A tryptophan in a loop, just after a cysteine and a proline, was the most distinctive residue of the site on the target, a bacterial DUF427 domain-containing protein. All structures and outcomes described here were computed, and none was tested at the bench.

Target sequence: MPKAEFRGVTLAESAHTEVVEGNHYFPREAVAMALLEPSATRYTCPWKGEAEYFHLTVAGERVDDAAWSYPHPKAAAKRIANHLAFDTSKGIRVA

Starting minibinder, 63 residues: NQGEEMENERIIRLMTLDEIEELAKENPAVAAMSDEEKQVLVDALWPEYRAKLLEYLKNGPKP

The two are predicted to dock like this:
Amino acid sequence: MPKAEFRGVTLAESAHTEVVEGNHYFPREAVAMALLEPSATRYTCPWKGEAEYFHLTVAGERVDDAAWSYPHPKAAAKRIANHLAFDTSKGIRVA
Amino acid sequence: NQGEEMENERIIRLMTLDEIEELAKENPAVAAMSDEEKQVLVDALWPEYRAKLLEYLKNGPKP
Repeated sequence: MPKAEFRGVTLAESAHTEVVEGNHYFPREAVAMALLEPSATRYTCPWKGEAEYFHLTVAGERVDDAAWSYPHPKAAAKRIANHLAFDTSKGIRVA
Repeated sequence: NQGEEMENERIIRLMTLDEIEELAKENPAVAAMSDEEKQVLVDALWPEYRAKLLEYLKNGPKP
């Protein structure tokens, strides 16, 4: 079962992730949203649409732009609507 | 790999149709075309666009 962790804390866990470009996208209902706060960072993907980012805080440790979502995905990315993915380059493990 | 190539083809097809639907809003002749006719139109008129999208899918950022 796919799980995202940071410092031993589970950020998300679901058997129903969508894998896109090597990233596990977790259904929002499976994500510990209380650990996340909205970021001002945006990224525009030509085929997925505009990504919104979130900062992570676990036990007082903050990781900027640790997660992203596509709240209004384009047609080719509809399957990741209402899903979040995590930046595994920032100490977040997804396995 | 075959799975990645099929996914890229699906993405390119959907993005190409999105571009044509924007054109169809302003051009009744385009609006009357079948999906197959629209794909032929994009393949003939915008080969650079499709090449750029394929390059992005292969080598671009992954968020």

The binder surrounded this tryptophan, target Trp47, with Ile11 and Met15 from helix 1 and Leu53, Tyr56 and Leu57 from helix 3. Helix 1 also ran along the target loop bearing Lys74, Ala76 and Arg79, while the binder's tail ended against target Tyr43 and Trp68. Each mutant was made from, and compared with, the best design so far.

Provided R10V+P61A was present, the binder's hold on the target was predicted to loosen greatly. In helix 1, Arg10 had hydrogen-bonded to the backbone of target Ala76, and in the tail, Pro61 had rested on target Tyr43. The mutant could not be placed reliably and was dropped. Valine cannot make that side-chain bond and alanine lacks proline's ring, so either swap may have contributed.

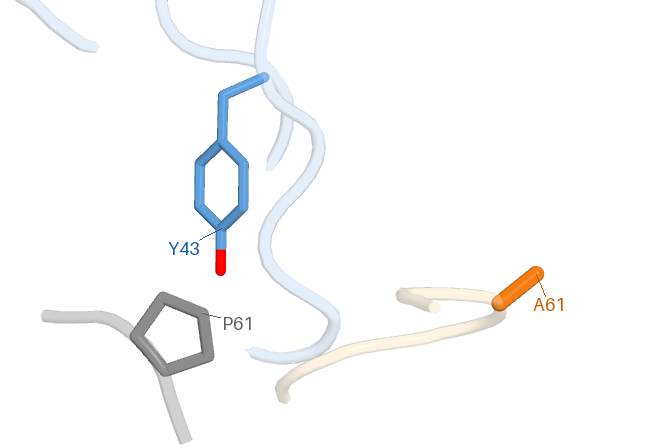
Binder swap P61A, overlaid on the earlier pose beside target Tyr43, with the old side chain gray, the new one orange and target residues blue. These views use one predicted model apiece and draw its polar contacts as dashes; the text follows the consensus of the predictions, so the two can differ.

With M6E+L53F in place, predicted binding was far stronger than for the starting design, and both swaps were kept. Position 6 in helix 1 made no lasting contact in either form. In helix 3, Phe53 lay against target Trp47 as leucine had, its aromatic ring plausibly suiting the indole better. Binder Arg10 and Leu14 gained packing against target Ala76 and Ala75, respectively, and Tyr56 moved its hydrogen bond from target Tyr43 to Glu21. Binder Met15 left target Lys74, and Leu57 left Trp47.

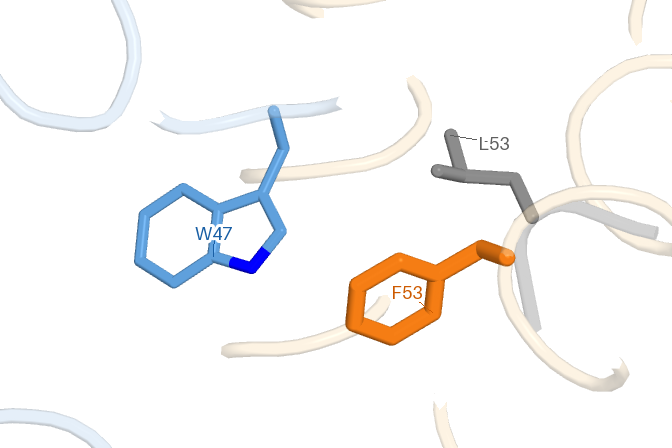
Binder swap L53F beside target Trp47.

Against the target, the E7D+L14S form was predicted to perform far worse than the best design so far. In helix 1, Glu7 had formed a salt bridge with target Arg79, and Leu14 had covered target Ala75 and Ala76. No dependable arrangement emerged for the mutant. Aspartate's shorter reach and serine's small polar side chain were both plausible causes.

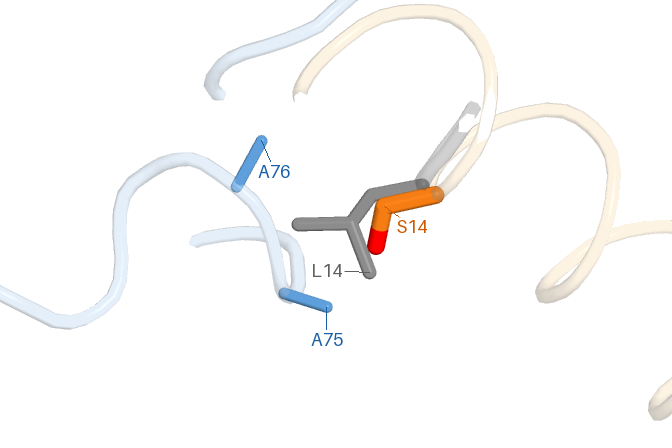
Binder swap L14S, overlaid on the earlier pose, with target Ala75 and Ala76.

As a result of A24E+V42Y, a great deal of predicted affinity was gained, and this mutant became the best design so far. Neither position 24 in helix 1 nor position 42 in helix 3 touched the target steadily, before or after. The contacts left the gain unexplained.

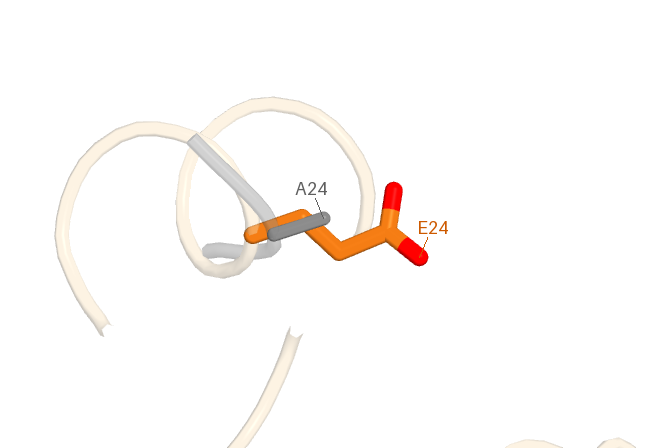
Binder swap A24E, with no target residue near enough to draw.

Mutant E7R+Y56H was predicted to be strongly affinity-lowering. Binder residue 7 lost its salt bridge to target Arg79, as expected of a charge reversal, and Arg10 let go of target Ala76. Binder Tyr56 had hydrogen-bonded to target Glu21 and Lys48 while lying against Glu21, Cys45, Pro46 and Trp47. The smaller histidine lost Lys48 and Cys45. Its new hydrogen bond to Trp47, and new packing of binder Lys52 against target Pro46, apparently did not compensate.

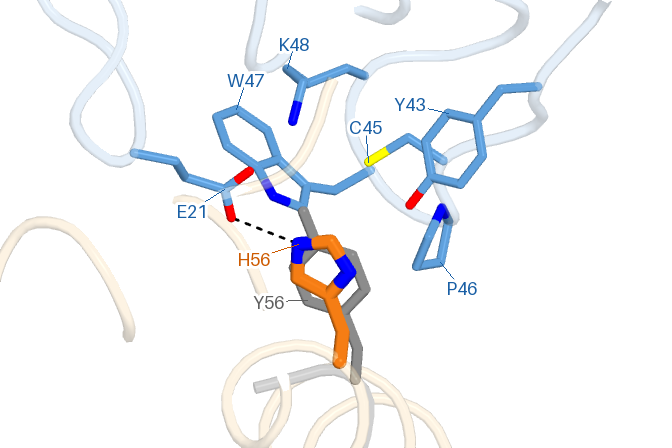
Binder swap Y56H among target Glu21, Tyr43, Cys45, Pro46, Trp47 and Lys48.

Provided D18E+E19M was present, the binder's hold was expected to loosen. Asp18 in helix 1 had only grazed target Lys74 and Ala75, whereas the longer glutamate lay against Lys74 and formed a salt bridge with it. Binder position 19 had no steady partner either way. These seemingly favorable contacts did not account for the decline.

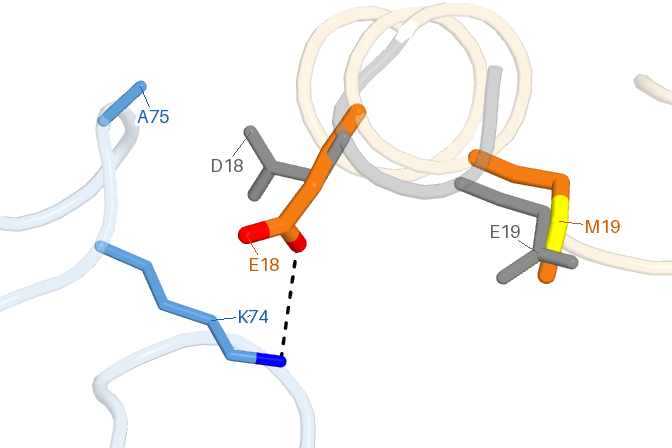
Binder swaps D18E+E19M with target Lys74 and Ala75.

With D18N+F53G in place, modelled binding was far weaker, and the complex had no trustworthy geometry. Binder Asp18 had been peripheral, but Phe53 had pressed against target Trp47. Glycine removes that ring and tends to destabilize helices, making F53G the likelier cause, although it was not tried alone.

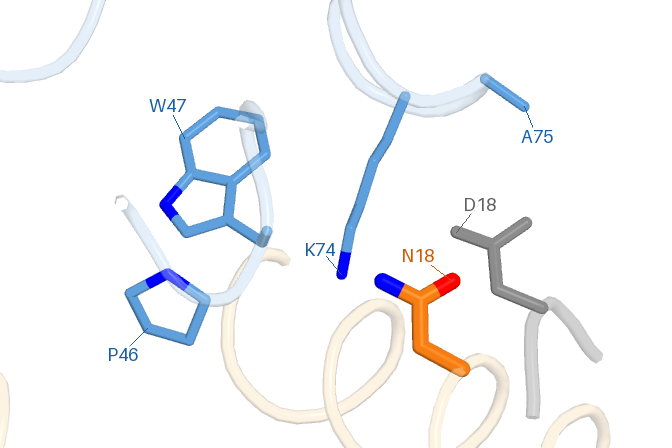
Binder swap D18N with target Pro46, Trp47, Lys74 and Ala75.

The D18E+K62P form performed far worse against the target in the predictions. Binder Glu18 touched target Lys74 and Ala75 and hydrogen-bonded to the latter's backbone. In the tail, Lys62 had leaned on target Glu21 and made a backbone hydrogen bond to target Asn23; proline gave up both and met target Tyr43. Its ring may have constrained the tail unfavorably.

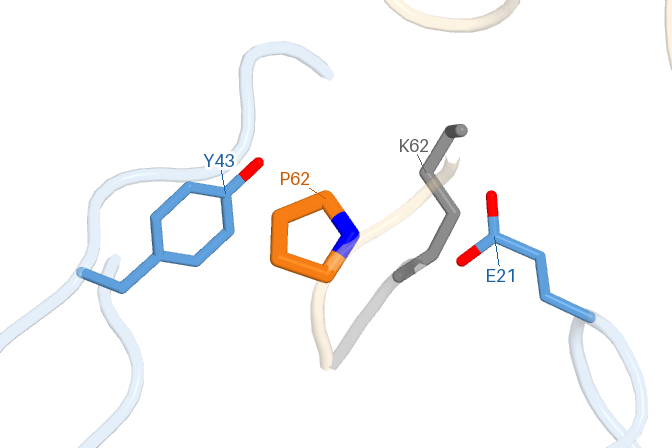
Binder swap K62P with target Glu21 and Tyr43.

As a result of L14Q+D18M, much computed affinity was lost. Binder Leu14 had spanned target Ala75 and Ala76, but glutamine reached only Ala76. Binder Met18 settled against target Lys74, while Met15 lost touch with target Pro46. A polar amide was probably a poorer cover than leucine for the alanine methyl groups.

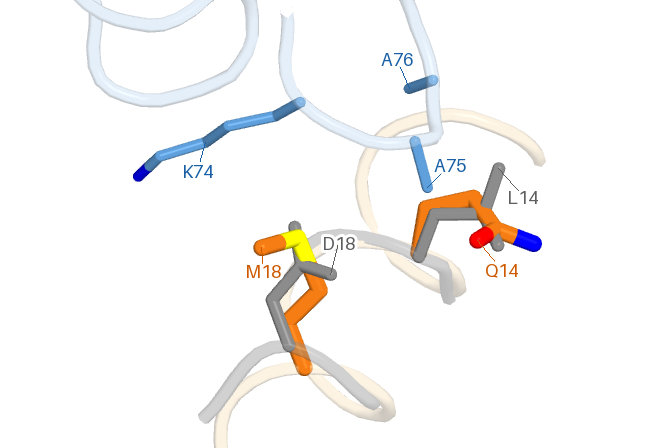
Binder swaps L14Q+D18M with target Lys74, Ala75 and Ala76.

Mutant D18E+G60P was classed by prediction as affinity-lowering. Binder Glu18 again turned a glancing contact with target Lys74 into packing and a salt bridge, and tail position 60 had no stable contact as either residue. The contacts offered no explanation, though proline may have denied the tail a conformation open to glycine.

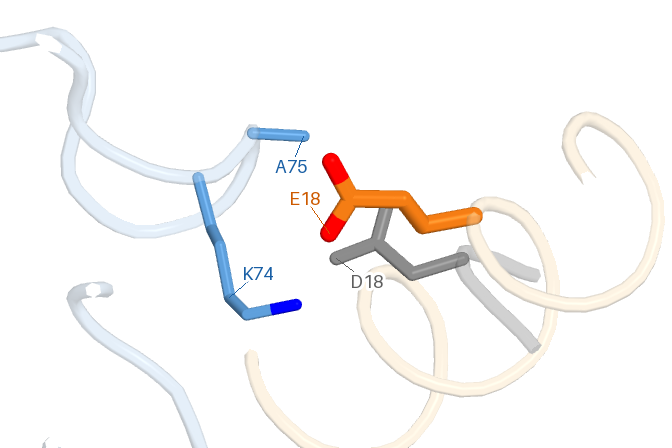
Binder swap D18E with target Lys74 and Ala75.

Provided E5R+N59G was present, the binder's predicted hold stayed about the same. Position 5 in helix 1 and position 59 in the tail lacked persistent target contacts before and after, which may be why even a charge reversal passed with little effect. The swaps were not carried forward.

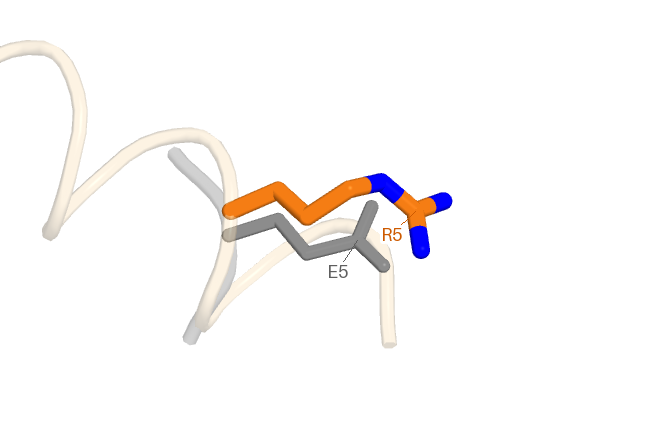
Binder swap E5R, with no target residue within drawing range.

With M15F+P63W in place, computed binding was far weaker. In helix 1, Phe15 touched target Pro46 and Trp47 as methionine had. The binder's terminal Pro63 had nestled among target Tyr43, Tyr53 and Trp68, its backbone hydrogen-bonded to target Lys48 and Tyr70; tryptophan kept all but Tyr53. Binder Tyr56 also lost target Glu21 and Lys48 and bonded to Tyr43 instead, suggesting that added bulk had disturbed the neighboring interface.

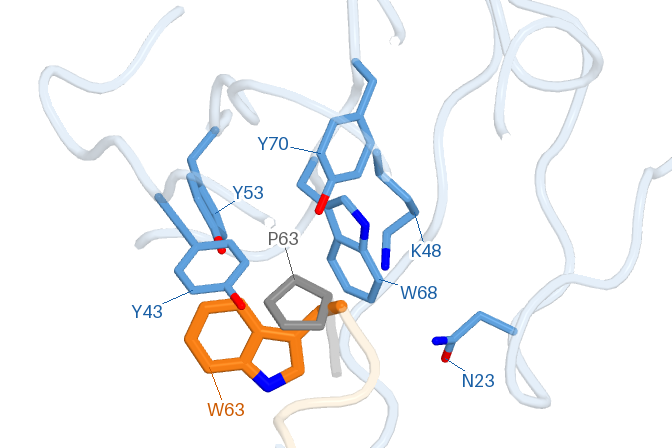
Binder swap P63W among target Asn23, Tyr43, Lys48, Tyr53, Trp68 and Tyr70.

Against the target, the D18Y+P63M form was predicted to fare far worse. Binder Tyr18 rested on target Lys74, which aspartate had only brushed. Binder Met63 kept the backbone hydrogen bonds and the packing with target Tyr53 and Trp68, but ceded target Tyr43 to binder Pro61. A long, flexible chain may have fitted this aromatic pocket less well than a compact ring.

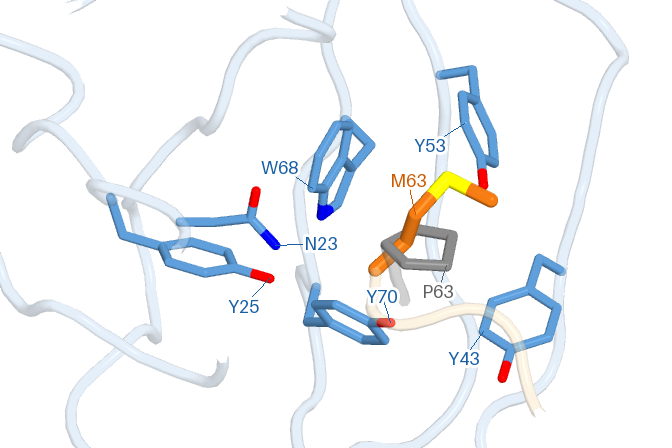
Binder swap P63M among target Asn23, Tyr25, Tyr43, Tyr53, Trp68 and Tyr70.

As a result of Y56K+P63I, predicted affinity fell sharply. Of binder Tyr56's partners, lysine retained only target Pro46, and binder Ile63 lost target Tyr53. Binder Phe53 also came off target Trp47, which Leu57 now touched, and Pro61 met target Tyr43. Removing the tyrosine's ring and hydroxyl probably cost the most, though the pairing left this unproven.

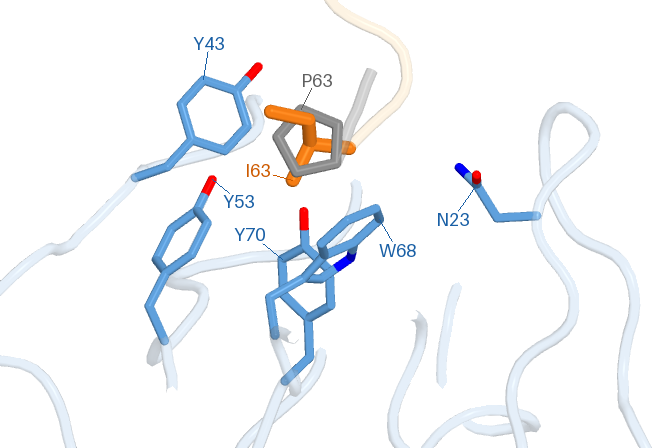
Binder swap P63I among target Asn23, Tyr43, Tyr53, Trp68 and Tyr70.

Mutant L14N+P63I was modelled as affinity-lowering. Binder Asn14, like glutamine before it, held target Ala76 but not Ala75. Binder Ile63 again kept the backbone hydrogen bonds while missing target Tyr53, and Pro61 moved against target Tyr43. Poorer nonpolar packing at either swapped position could have explained the decline.

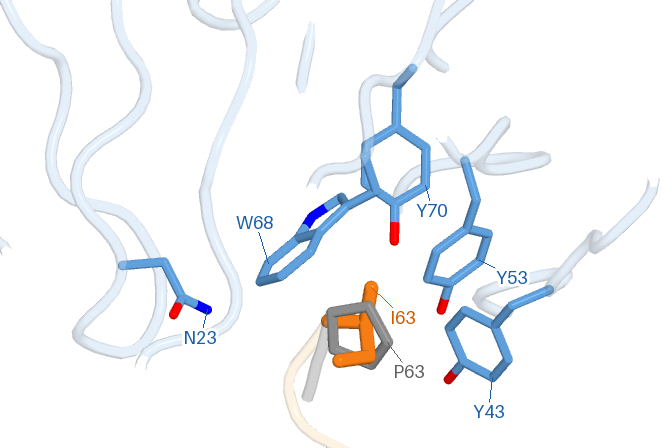
Binder swap P63I in this mutant, with target Asn23, Tyr43, Tyr53, Trp68 and Tyr70.

Provided E7D+P63Q was present, the binder's hold was predicted to loosen. Binder Asp7 lost the salt bridge to target Arg79 despite keeping its charge, implying that reach mattered. Binder Gln63 retained the backbone bonds and target Trp68, and exchanged packing against target Tyr53 for a hydrogen bond. Target Tyr43 passed to binder Pro61, which added a backbone bond to it. The new polar contacts were apparently not enough to offset the losses.

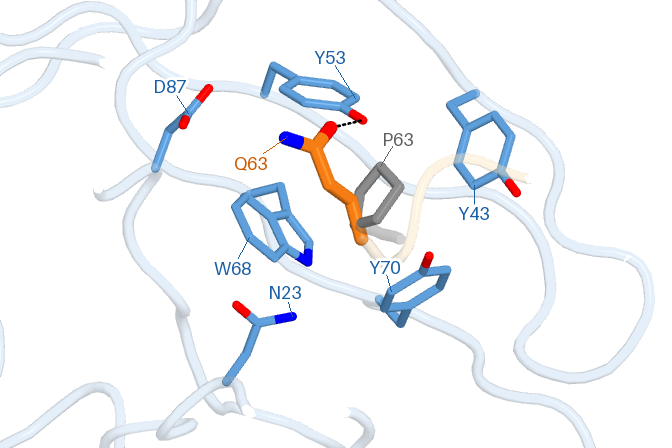
Binder swap P63Q among target Asn23, Tyr43, Tyr53, Trp68, Tyr70 and Asp87.

With K62T+P63A in place, predicted binding was about the same, and the best design so far was retained. Binder Thr62 traded target Glu21 and Asn23 for Tyr43, as proline had, so that trade alone seemed unlikely to explain the earlier K62P mutant's decline. Here binder Pro61 picked up target Glu21. Binder Ala63 lost target Tyr53 but kept Tyr43, Trp68 and the backbone bonds, suggesting that small size mattered more than touching every ring.

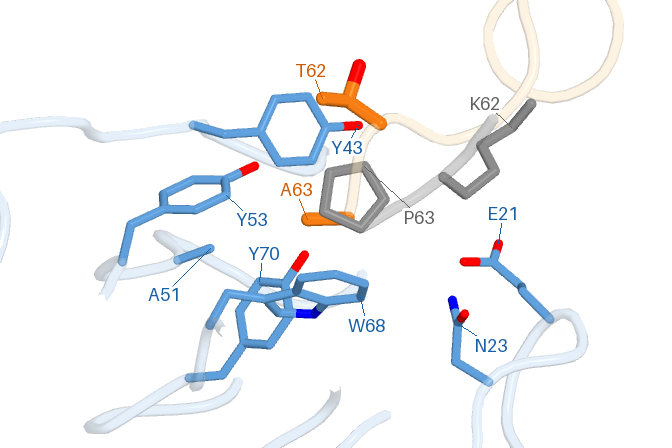
Binder swaps K62T+P63A with target Glu21, Asn23, Tyr43, Ala51, Tyr53, Trp68 and Tyr70.

The F53M+P63W form was predicted to perform far worse against the target. Binder Met53 kept target Trp47 and added Pro46, while binder Trp63 hydrogen-bonded to target Tyr53 instead of packing against it. Binder Leu57 and Pro61 gained target Trp47 and Tyr43, respectively. As in the other P63W mutant, binder Tyr56 abandoned target Glu21 and Lys48 for Tyr43, pointing to the terminal tryptophan as the likely source of that shift.

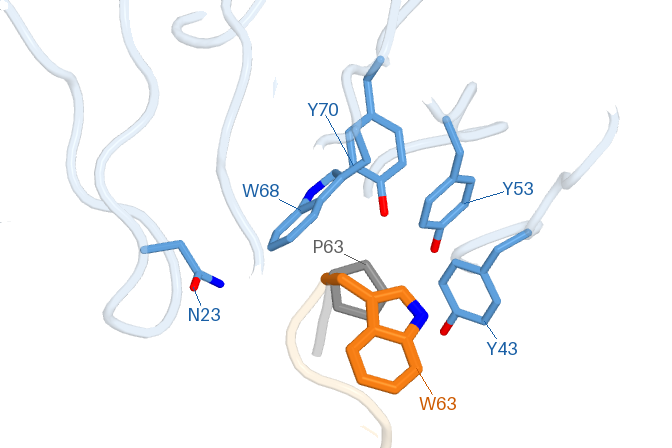
Binder swap P63W with target Asn23, Tyr43, Tyr53, Trp68 and Tyr70.

The best design overall carried M6E+A24E+V42Y+L53F and was predicted to bind far better than the starting design, through a confidently modelled interface.

Its sequence was: NQGEEEENERIIRLMTLDEIEELEKENPAVAAMSDEEKQVLYDALWPEYRAKFLEYLKNGPKP

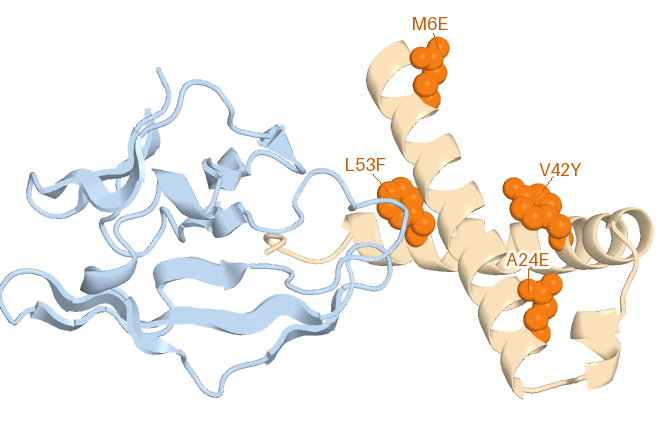
The whole final complex, with the target pale blue, the binder pale orange and side chains that differ from the start as orange spheres.

The predictions favored a binder that enclosed target Trp47 with nonpolar side chains, here Ile11, Met15 and Phe53, and placed a tyrosine at 56 to lie along the same loop while hydrogen-bonding to target Glu21 and Lys48. On helix 1 they favored a glutamate at 7, long enough to reach target Arg79, an arginine at 10 bonded to the backbone of target Ala76, and a leucine at 14 over target Ala75 and Ala76. At binder position 63 they favored a compact residue, proline or alanine, against target Tyr43 and Trp68, with its backbone bonded to Lys48 and Tyr70. Binder Glu24 and Tyr42 were favored as a pair without steady target contact.

The predictions disfavored binders with larger side chains at 63, polar ones at 14, a shortened or reversed charge at 7, replacements for Phe53 or Tyr56, or new prolines at 60 or 62. No mutant that reached from binder position 18 to target Lys74 improved, even with a salt bridge. Because the swaps came in pairs, each single-position preference remained an inference.